# An antibody Fv against the sheet surface of an OsmC family protein

The binder covers a surface made mostly of β-strands on an OsmC family protein from Chlorobiaceae. Acidic and basic side chains lie side by side here, with a helix at the border.

Target sequence: MHTSVRFNGKLPLVGQNDKGQKTRFDASMDFSGPARYASPMEVVLESFAACSMMDIIAILKKMRKELINLEADLEAERADGHPKVFTSIHVRYRLKSPDCSLEEFNKAITLSIDKYCSVAAMLRGSGCSITWDSGLGRA

Starting Fv: VH: EVQLVQSGAEVKKPGESLKISCKGSGYTFTNFYIGWVRQMPGKGLEWMGIIDSKDLTTRYSPSFQGQVTISADKSITTAYLQWSSLKASDTAMYYCARSLGGSPFDYWGQGTLVTVSS VL: DIVMTQTPLSSPVTLGQPASISCRSSQSLLNSKGRNVLSWLQQRPGQPPRLLIYDAEYLFSGVPDRFSGSGAGTDFTLKISRVEAEDVGVYYCMQNVQLPWTFGGGTKVEIK

Co-folded model of the target and the binder:
């Protein structure tokens, strides 16, 4: 796996992988105007959500469930001192499906968070606690 | 596991001060907002205000701005609602409730009955 | 301020029959993320409010699936498919789109 990130004299930073796909990052602290892109720590949170959601989608599709919409909202606590690591993350998952039960949804979330999500494992390995809840909308 | 436990009922006279509490447990307090809701006897629900438990920033309903103070102490995972001078019209049930990012209020305290009478 | 209007004010219902509660807002409850930020709360006699439905349609964990929410924009509905004795109480809608947050006036559900 190869990727690069560059600073060209001003923000944003631009990341690029071997496929030419780009990601842009701003500082959480404003240097000279409103931030236009997520901070690196916000991108870590988004990557965690996306990683877990890819597992959830794959698991529920294997169970032959129709997935109309899946969303996640995250709130995180950071350490008071540097490095300001994530110490706690809470995730609220929302699924819209005509044929998935809340029990089936919760099972998929559990399998992702506890077993399959690599980003979750990395965060827990650093001492971050992860909690979640869920909601089910019918199609 | 998630609990919001409020302080006990209060009987007060007009002009007295009061501070009631709402202690959160079973979750990371600083990940959630705490809101306060009034219910006058036999009436509906009224949103009073909300506090971000992390940075202590508060927002008030215009009806309650300047009438009460909302605060929190994150070291003991507790939010507060405070009056400097109670009125008979403050007689009501007061609820605290938490929210992720401001909405919805998912867990509620048991309520604190405040009675103000001569 | 967004005004929330609930109808009916009182809904006497026979056990096992459906109930339907309406909430209308003076402005759209759709936020910039495309969500209708409306909650339904239940208050049983002598108890605090309890969350049933959030974002108009999402059933909160631990709430029986006989409760459902629907609607968009300014018109929202809470349905109970089969009313049970423990469903007696007052139901409120609440918006969280615009400060100040506001509640509907409540709908009392009772067994006739």
């Amino acid at each position: 796996m190869h990727t690069s990130v560059r600073f060209n004299g001003k923000l944003p930073l631009v990341g690029q992988n071997d496929k030419g796909q780009k990601t842009r990052f701003d500082a959480s602290m404003d240097f000279s105007g409103p931030a236009r892109y997520a901070s690196p720590m916000e991108v870590v949170l988004e990557s965690f959500a996306a990683c877990s959601m890819m597992d959830i989608i794959a698991i529920l599709k294997k169970m032959r469930k129709e997935l109309i919409n899946l969303e996640a909202d995250l709130e995180a606590e950071r350490a008071d001192g540097h490095p300001k690591v994530f110490t706690s993350i809470h995730v609220r998952y929302r699924l819209k499906s005509p044929d998935c039960s809340l029990e089936e949804f919760n099972k998929a979330i559990t399998l992702s968070i506890d077993k399959y999500c690599s980003v979750a494992a990395m965060l827990r390995g650093s001492g971050c606690s992860i909690t979640w809840d869920s909601g089910l909308g019918r199609a | 596991e998630v609990q919001l436990v409020q302080s006990g009922a209060e009987v007060k006279k007009p002009g007295e001060s009061l501070k009631i509490s709402c202690k959160g447990s079973g979750y990371t307090f600083t990940n959630f907002y705490i809101g306060w809701v009034r219910q006058m006897p036999g009436k509906g629900l009224e949103w009073m205000g909300i506090i971000d438990s992390k940075d202590l920033t508060t927002r008030y309903s215009p009806s309650f701005q300047g009438q009460v103070t909302i605060s929190a102490d994150k070291s003991i995972t507790t939010a507060y609602l405070q009056w400097s001078s109670l009125k008979a019209s403050d007689t009501a049930m007061y609820y605290c409730a938490r929210s992720l990012g401001g909405s919805p209020f998912d867990y509620w305290g048991q309520g604190t009955l405040v009675t103000v009478s001569s | 301020d967004i005004v929330m209007t609930q109808t009916p004010l009182s809904s006497p219902v026979t056990l096992g029959q459906p109930a339907s509660i309406s909430c209308r807002s003076s402005q759209s409850l759709l936020n910039s993320k495309g969500r209708n930020v409306l909650s339904w709360l239940q208050q049983r006699p002598g108890q605090p409010p309890r969350l049933l439905i959030y974002d108009a349609e999402y059933l909160f964990s631990g709430v029986p699936d006989r409760f459902s929410g629907s609607g968009a924009g300014t018109d929202f509905t809470l349905k109970i498919s089969r009313v049970e004795a423990e469903d007696v109480g007052v139901y409120y809608c609440m918006q969280n789109v615009q400060l100040p947050w506001t509640f509907g006036g409540g709908t009392k559900v009772e067994i006739k």

All structures and binding effects described here are predicted by computation, and none is measured in a laboratory. Numbering runs sequentially along each chain, without an antibody numbering scheme. Binder residues are marked heavy or light, and all others belong to the target. Each variant is built on the parent sequence, meaning the best design so far.

## 1. Light tyrosine 58 to phenylalanine

Light Tyr58, in CDR-L2, lies against the target's Arg94, Gly135, Leu136 and Gly137. Basically, the swap to phenylalanine pushes predicted binding upward, and it is carried forward.

The ring leaves Gly135 and gains Leu95 and Lys96, while light Glu57 also settles against Lys96. Without its hydroxyl, the ring probably sits more comfortably across these strands.

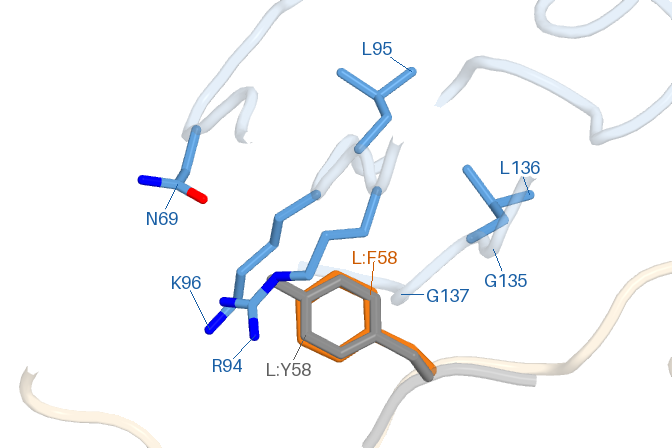
Light tyrosine 58 (gray) to phenylalanine (orange), with target residues in blue, including Arg94, Leu95, Lys96 and Leu136. Dashes in these pictures mark polar contacts in a single prediction; the text goes by what most predictions agree on, which may be fewer bonds.

## 2. Light phenylalanine 60 to histidine

Light Phe60, in CDR-L2, only grazes Arg92, Leu102, Asp133 and Ser134. With histidine here, the modelled association with the target seems to deteriorate sharply, and the swap is dropped.

The histidine finds no steady partner. Elsewhere, heavy Ser103 gains a hydrogen bond to Arg92, while heavy Thr28 loses its bond to Ser88. Such distant changes suggest a shift of the whole Fv, but the local contacts do not explain so large a loss.

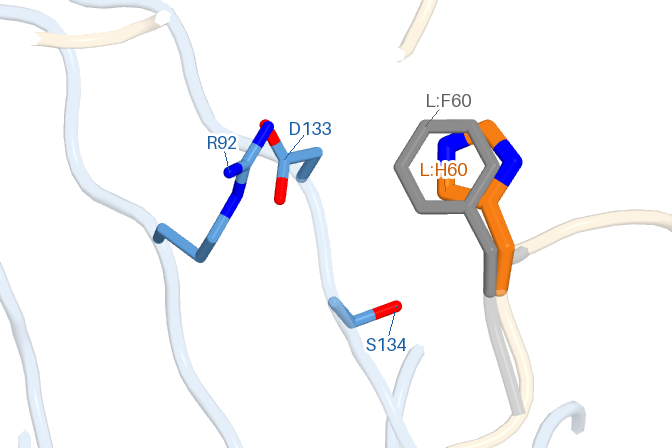
Light phenylalanine 60 to histidine, with target Arg92, Asp133 and Ser134.

## 3. Heavy phenylalanine 32 to glutamine

Heavy Phe32, in CDR-H1, rests against His90. Assessed for binding to the target, the glutamine variant is predicted to bind far less strongly than the parent sequence.

Glutamine makes no lasting contact, and neighbouring heavy Asn31 loses its packing with Glu75 and its hydrogen bond to Ser88. A flexible amide seems a poor substitute for a ring that both meets His90 and steadies the loop.

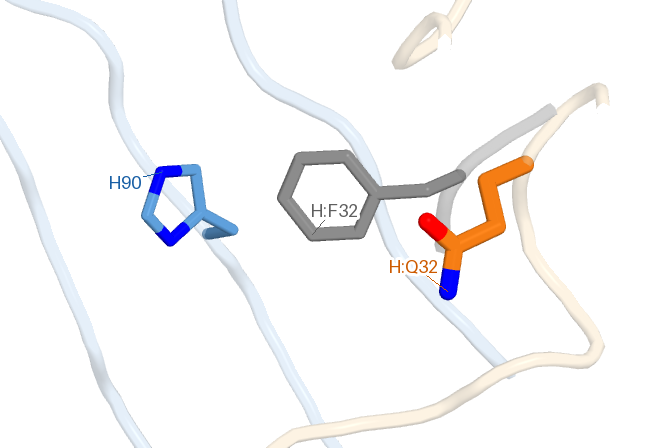
Heavy phenylalanine 32 to glutamine, beside target His90.

## 4. Light glutamate 57 to tyrosine

Light Glu57, in CDR-L2, lies along Lys96 and forms a salt bridge with it. The tyrosine form of the binder is expected to grip the target less tightly, so glutamate stays.

Tyrosine still touches Lys96 but cannot pair with its charge, and a backbone hydrogen bond between light Asp65 and Arg138 also disappears. Packing alone apparently does not replace the salt bridge.

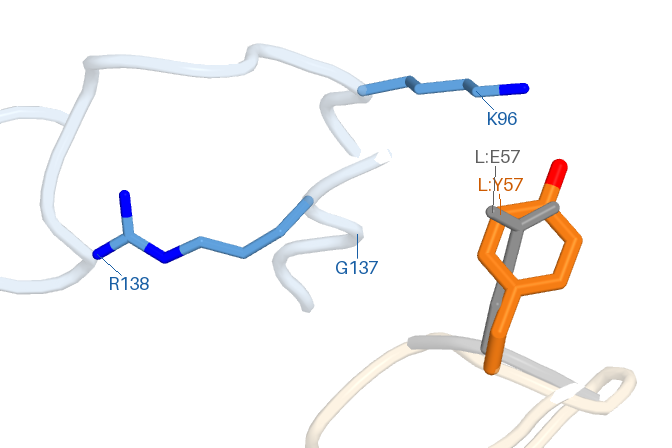
Light glutamate 57 to tyrosine, with target Lys96, Gly137 and Arg138.

## 5. Heavy asparagine 31 to leucine

Heavy Asn31, in CDR-H1, touches Glu75 and hydrogen-bonds to Ser88 and the backbone of Glu77. The leucine variant is predicted to be a stronger binder than the parent sequence, and takes its place.

Leucine gives up the hydrogen bonds but nestles against Glu75, Ala76, Glu77, Ser88, Ile89 and His90. Even polar residues offer carbon surfaces, and covering them probably gains more than hydrogen bonds that water could also supply.

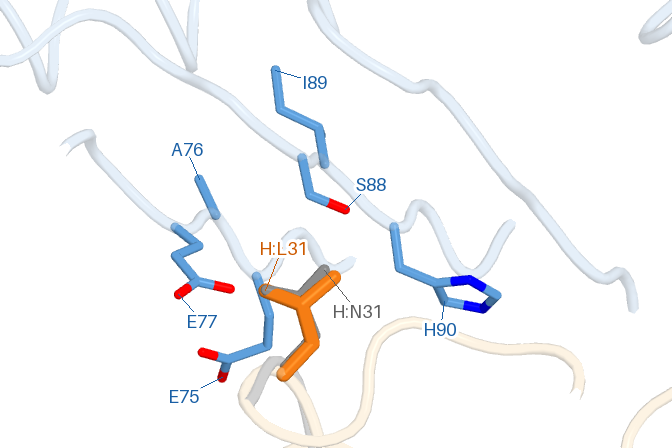
Heavy asparagine 31 to leucine, with target Glu75 through Glu77 and Ser88 through His90.

## 6. Heavy threonine 30 to asparagine

Heavy Thr30, in CDR-H1, hydrogen-bonds to Glu77. Basically, asparagine moves computed binding neither up nor down, and threonine stays.

The new side chain leans on Glu77 without the hydrogen bond, which suggests that this bond adds little.

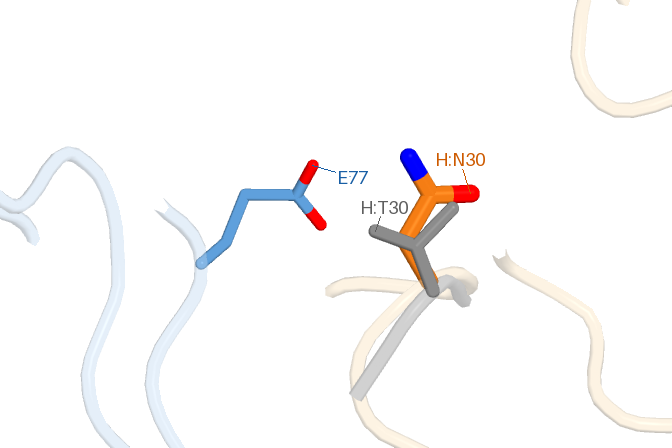
Heavy threonine 30 to asparagine, beside target Glu77.

## 7. Heavy leucine 31 to tyrosine

Heavy Leu31 spans the strands carrying Glu75 through Glu77 and Ser88 through His90. With tyrosine, the predicted association seems to deteriorate greatly, so leucine is kept.

The model cannot place this variant reliably, leaving its contacts unknown. One plausible reading is that the long, rigid ring is too large for a site that accommodates leucine.

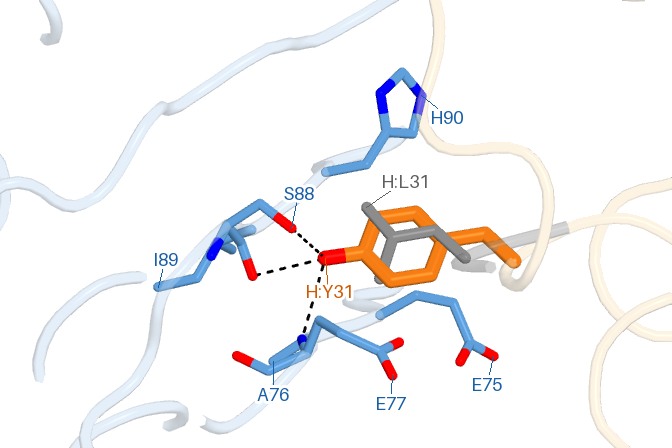
Heavy leucine 31 to tyrosine, with target Glu75, Glu77, Ser88 and His90.

## 8. Light arginine 35 to glutamine

Light Arg35, in CDR-L1, forms salt bridges with Glu71 and Asp73 while lying against the like-charged Arg94. When binding to the target is computed, the glutamine variant binds less strongly than the parent sequence.

Glutamine still touches Arg94 and removes the like-charge pairing, but the salt bridges are gone. Attraction to the acidic residues probably outweighs repulsion from the basic neighbour.

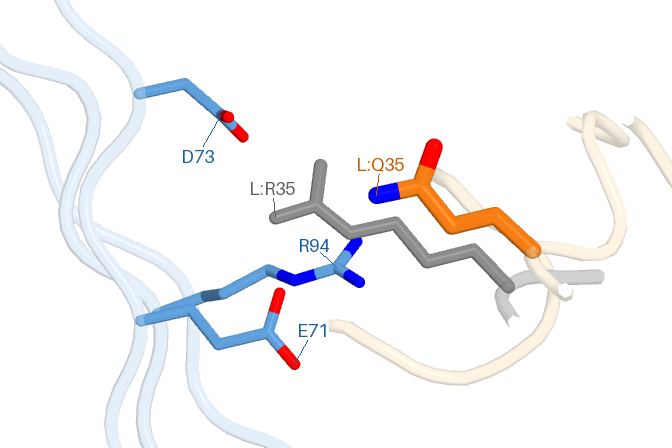
Light arginine 35 to glutamine, with target Glu71, Asp73 and Arg94.

## 9. Heavy phenylalanine 32 to isoleucine

Here heavy Phe32, the partner of His90, gives way to a branched aliphatic side chain. In the prediction, the isoleucine form grips the target much less tightly and is set aside.

Isoleucine has no stable contact with the target, and heavy Leu31 comes away from Ser88, Ile89 and His90. Since glutamine also fares badly, the ring's shape and reach seem to matter beyond simple hydrophobicity.

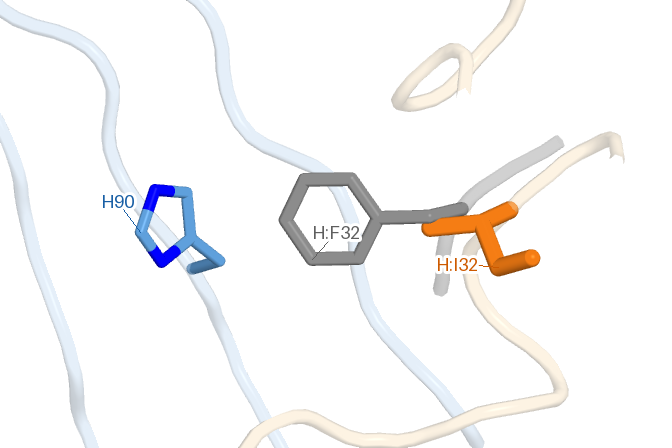
Heavy phenylalanine 32 to isoleucine, beside target His90.

## 10. Heavy threonine 28 to serine

Heavy Thr28, in CDR-H1, both touches Ser88 and hydrogen-bonds to it. The serine variant is essentially no different from the parent sequence in predicted binding, and is not adopted.

Serine keeps the hydrogen bond and loses the packing, so threonine's methyl group appears dispensable.

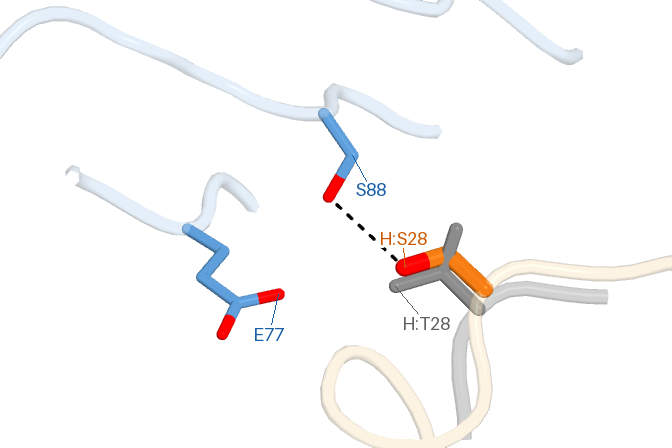
Heavy threonine 28 to serine, with target Glu77 and Ser88.

## 11. Heavy threonine 30 to valine

Valine resembles heavy Thr30 in shape but lacks the hydroxyl available for bonding to Glu77. Basically, this swap pushes modelled binding nowhere, and the parent sequence stands.

Valine simply rests against Glu77, as asparagine does. The position seems to accept polar and nonpolar side chains of about this size.

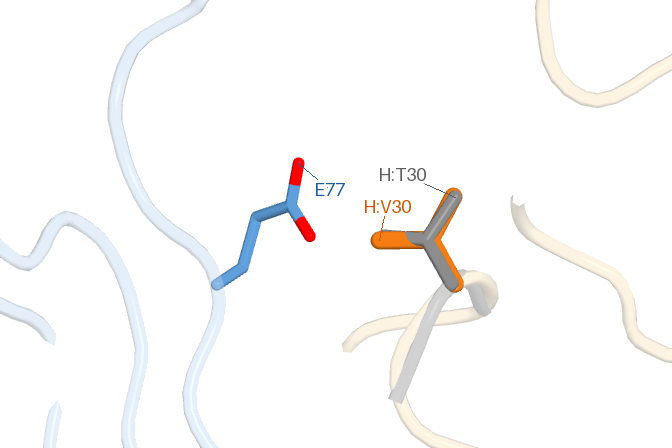
Heavy threonine 30 to valine, beside target Glu77.

## 12. Heavy threonine 28 to glutamine and heavy lysine 54 to threonine

Heavy Thr28 hydrogen-bonds to Ser88, while heavy Lys54, in CDR-H2, just brushes Ala76. With both swaps, the computed association seems to deteriorate, and neither is kept.

Heavy Gln28 touches Ser88 without a hydrogen bond, and heavy Thr54 has no steady contact. Losing the bond is a plausible cause, since the tolerated serine preserves it, but the effects of the two swaps cannot be separated.

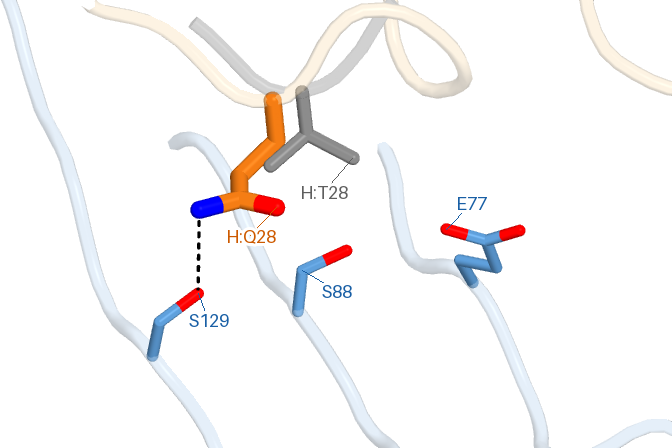
Heavy threonine 28 to glutamine, with target Glu77, Ser88 and Ser129.

## 13. Heavy phenylalanine 32 to tryptophan

This swap enlarges the ring that heavy Phe32 presents to His90. Assessed against the target, the variant is expected to bind about as strongly as the parent sequence, which is retained.

Tryptophan keeps the His90 contact that glutamine and isoleucine lose, supporting a preference for aromatics. Its bulk may displace neighbours: heavy Leu31 leaves Ile89 and heavy Leu100 leaves Arg92, though heavy Arg98 is also no longer near the like charge of Arg92.

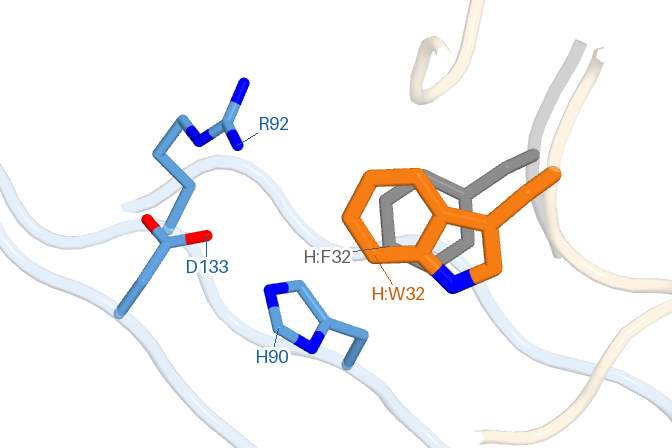
Heavy phenylalanine 32 to tryptophan, with target His90, Arg92 and Asp133.

## 14. Heavy leucine 100 to aspartate

Heavy Leu100, in CDR-H3, covers Glu75, His90 and Arg92. The aspartate form is predicted to grip the target less tightly and is dropped.

Aspartate forms a salt bridge with Arg92, but it also sits near the negative Glu75 and gives up leucine's packing. Among such mixed charges, the repulsion and lost coverage probably cost more than the bridge returns.

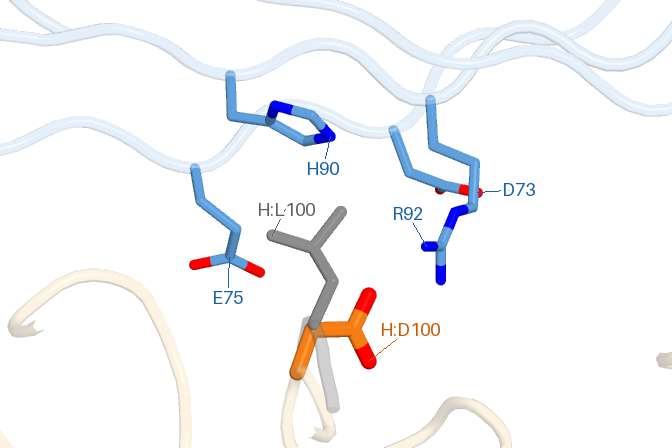
Heavy leucine 100 to aspartate, with target Asp73, Glu75, His90 and Arg92.

## 15. Heavy leucine 31 to isoleucine

Heavy Leu31, lying across Glu75 through Glu77 and Ser88 through His90, is exchanged for its isomer. The isoleucine variant is about level with the parent sequence in modelled binding, so leucine remains.

Isoleucine holds Glu75, Ser88, Ile89 and His90 but misses Ala76 and Glu77. A medium aliphatic side chain appears sufficient, whichever way it branches.

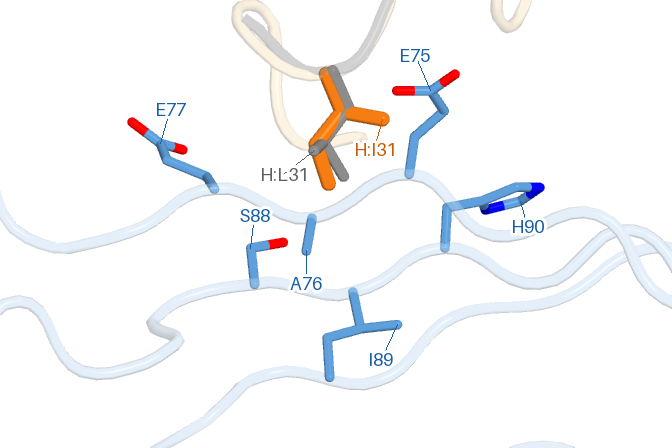
Heavy leucine 31 to isoleucine, with target Glu75, Ser88, Ile89 and His90.

## 16. Heavy glycine 101 to leucine

Heavy Gly101, in CDR-H3, hardly reaches Glu75. Basically, leucine leaves predicted binding where it is, and glycine stays.

The added side chain does settle against Glu75. That contact may be too exposed to be worth much, so an extra contact need not mean a better design.

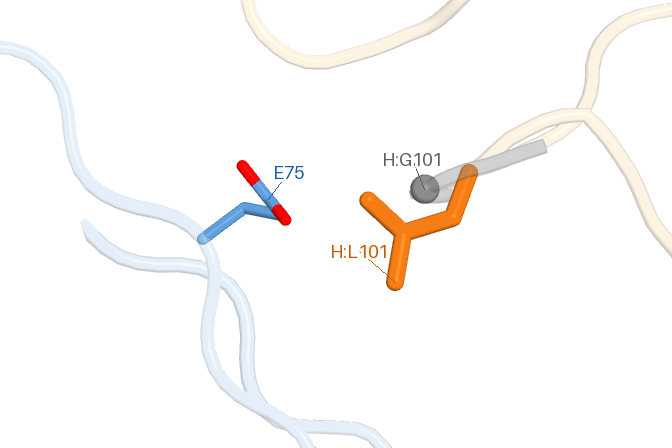
Heavy glycine 101 to leucine, beside target Glu75.

## 17. Heavy leucine 100 to phenylalanine and light phenylalanine 60 to arginine

Heavy Leu100 lies over Glu75, His90 and Arg92, while light Phe60 skims Arg92, Leu102, Asp133 and Ser134. With both swaps, the predicted association seems to improve, and both are carried forward.

Heavy Phe100 keeps leucine's partners and adds Asp73 and Leu74. Light Arg60 only grazes Leu102 and Ser134, but light Ser61 now rests against Leu102. Heavy Ser103 hydrogen-bonds to Arg92, as it also does in several poorer variants. Broader coverage by the ring is a plausible explanation, although neither swap is tested alone and neither can take the credit.

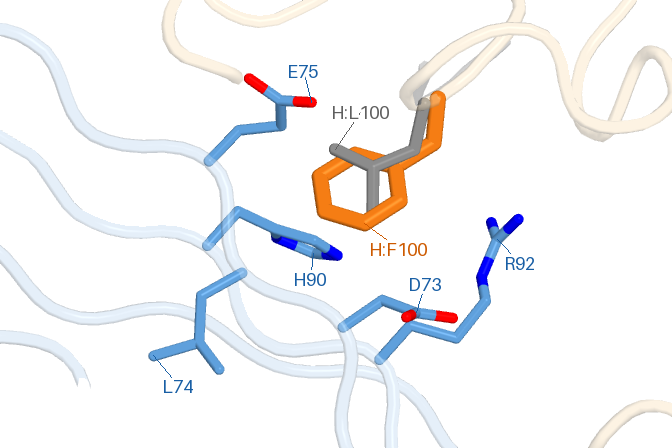
Heavy leucine 100 to phenylalanine, with target Asp73, Leu74, Glu75, His90 and Arg92.

## What this target wants from a binder

The best design overall combines light Phe58, light Arg60, heavy Leu31 and heavy Phe100. It is predicted to bind far better than the starting Fv, and its interface is modelled with confidence.

Final Fv: VH: EVQLVQSGAEVKKPGESLKISCKGSGYTFTLFYIGWVRQMPGKGLEWMGIIDSKDLTTRYSPSFQGQVTISADKSITTAYLQWSSLKASDTAMYYCARSFGGSPFDYWGQGTLVTVSS VL: DIVMTQTPLSSPVTLGQPASISCRSSQSLLNSKGRNVLSWLQQRPGQPPRLLIYDAEFLRSGVPDRFSGSGAGTDFTLKISRVEAEDVGVYYCMQNVQLPWTFGGGTKVEIK

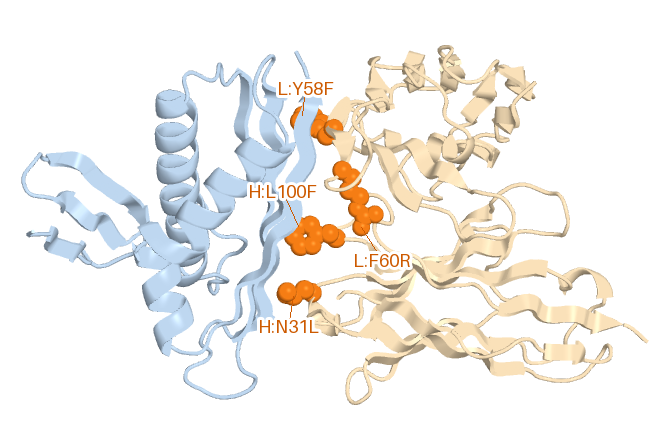
The final complex, with the target pale blue, the binder pale orange and side chains that differ from the start as orange spheres.

The predictions favor nonpolar side chains laid across this charged sheet: leucine or isoleucine at heavy 31, an aromatic ring at heavy 32 against His90, and phenylalanine at light 58. At heavy 100 they favor a hydrophobic residue, with phenylalanine supported only in combination with light Arg60.

They also favor keeping matched charges, with light Arg35 facing Glu71 and Asp73, and light Glu57 facing Lys96. A small hydroxyl side chain seems to suit heavy 28, while heavy 30 and heavy 101 tolerate the swaps tried. Other contacts in the final model remain untested, including salt bridges from heavy Asp106 to Arg92 and light Asp55 to Arg94, and backbone hydrogen bonds from light Leu59 to Leu136 and light Ser61 to Ser134.

The predictions argue against tyrosine at heavy 31, losing the ring at heavy 32, aspartate at heavy 100, histidine at light 60, and removing the charge at light 35 or light 57.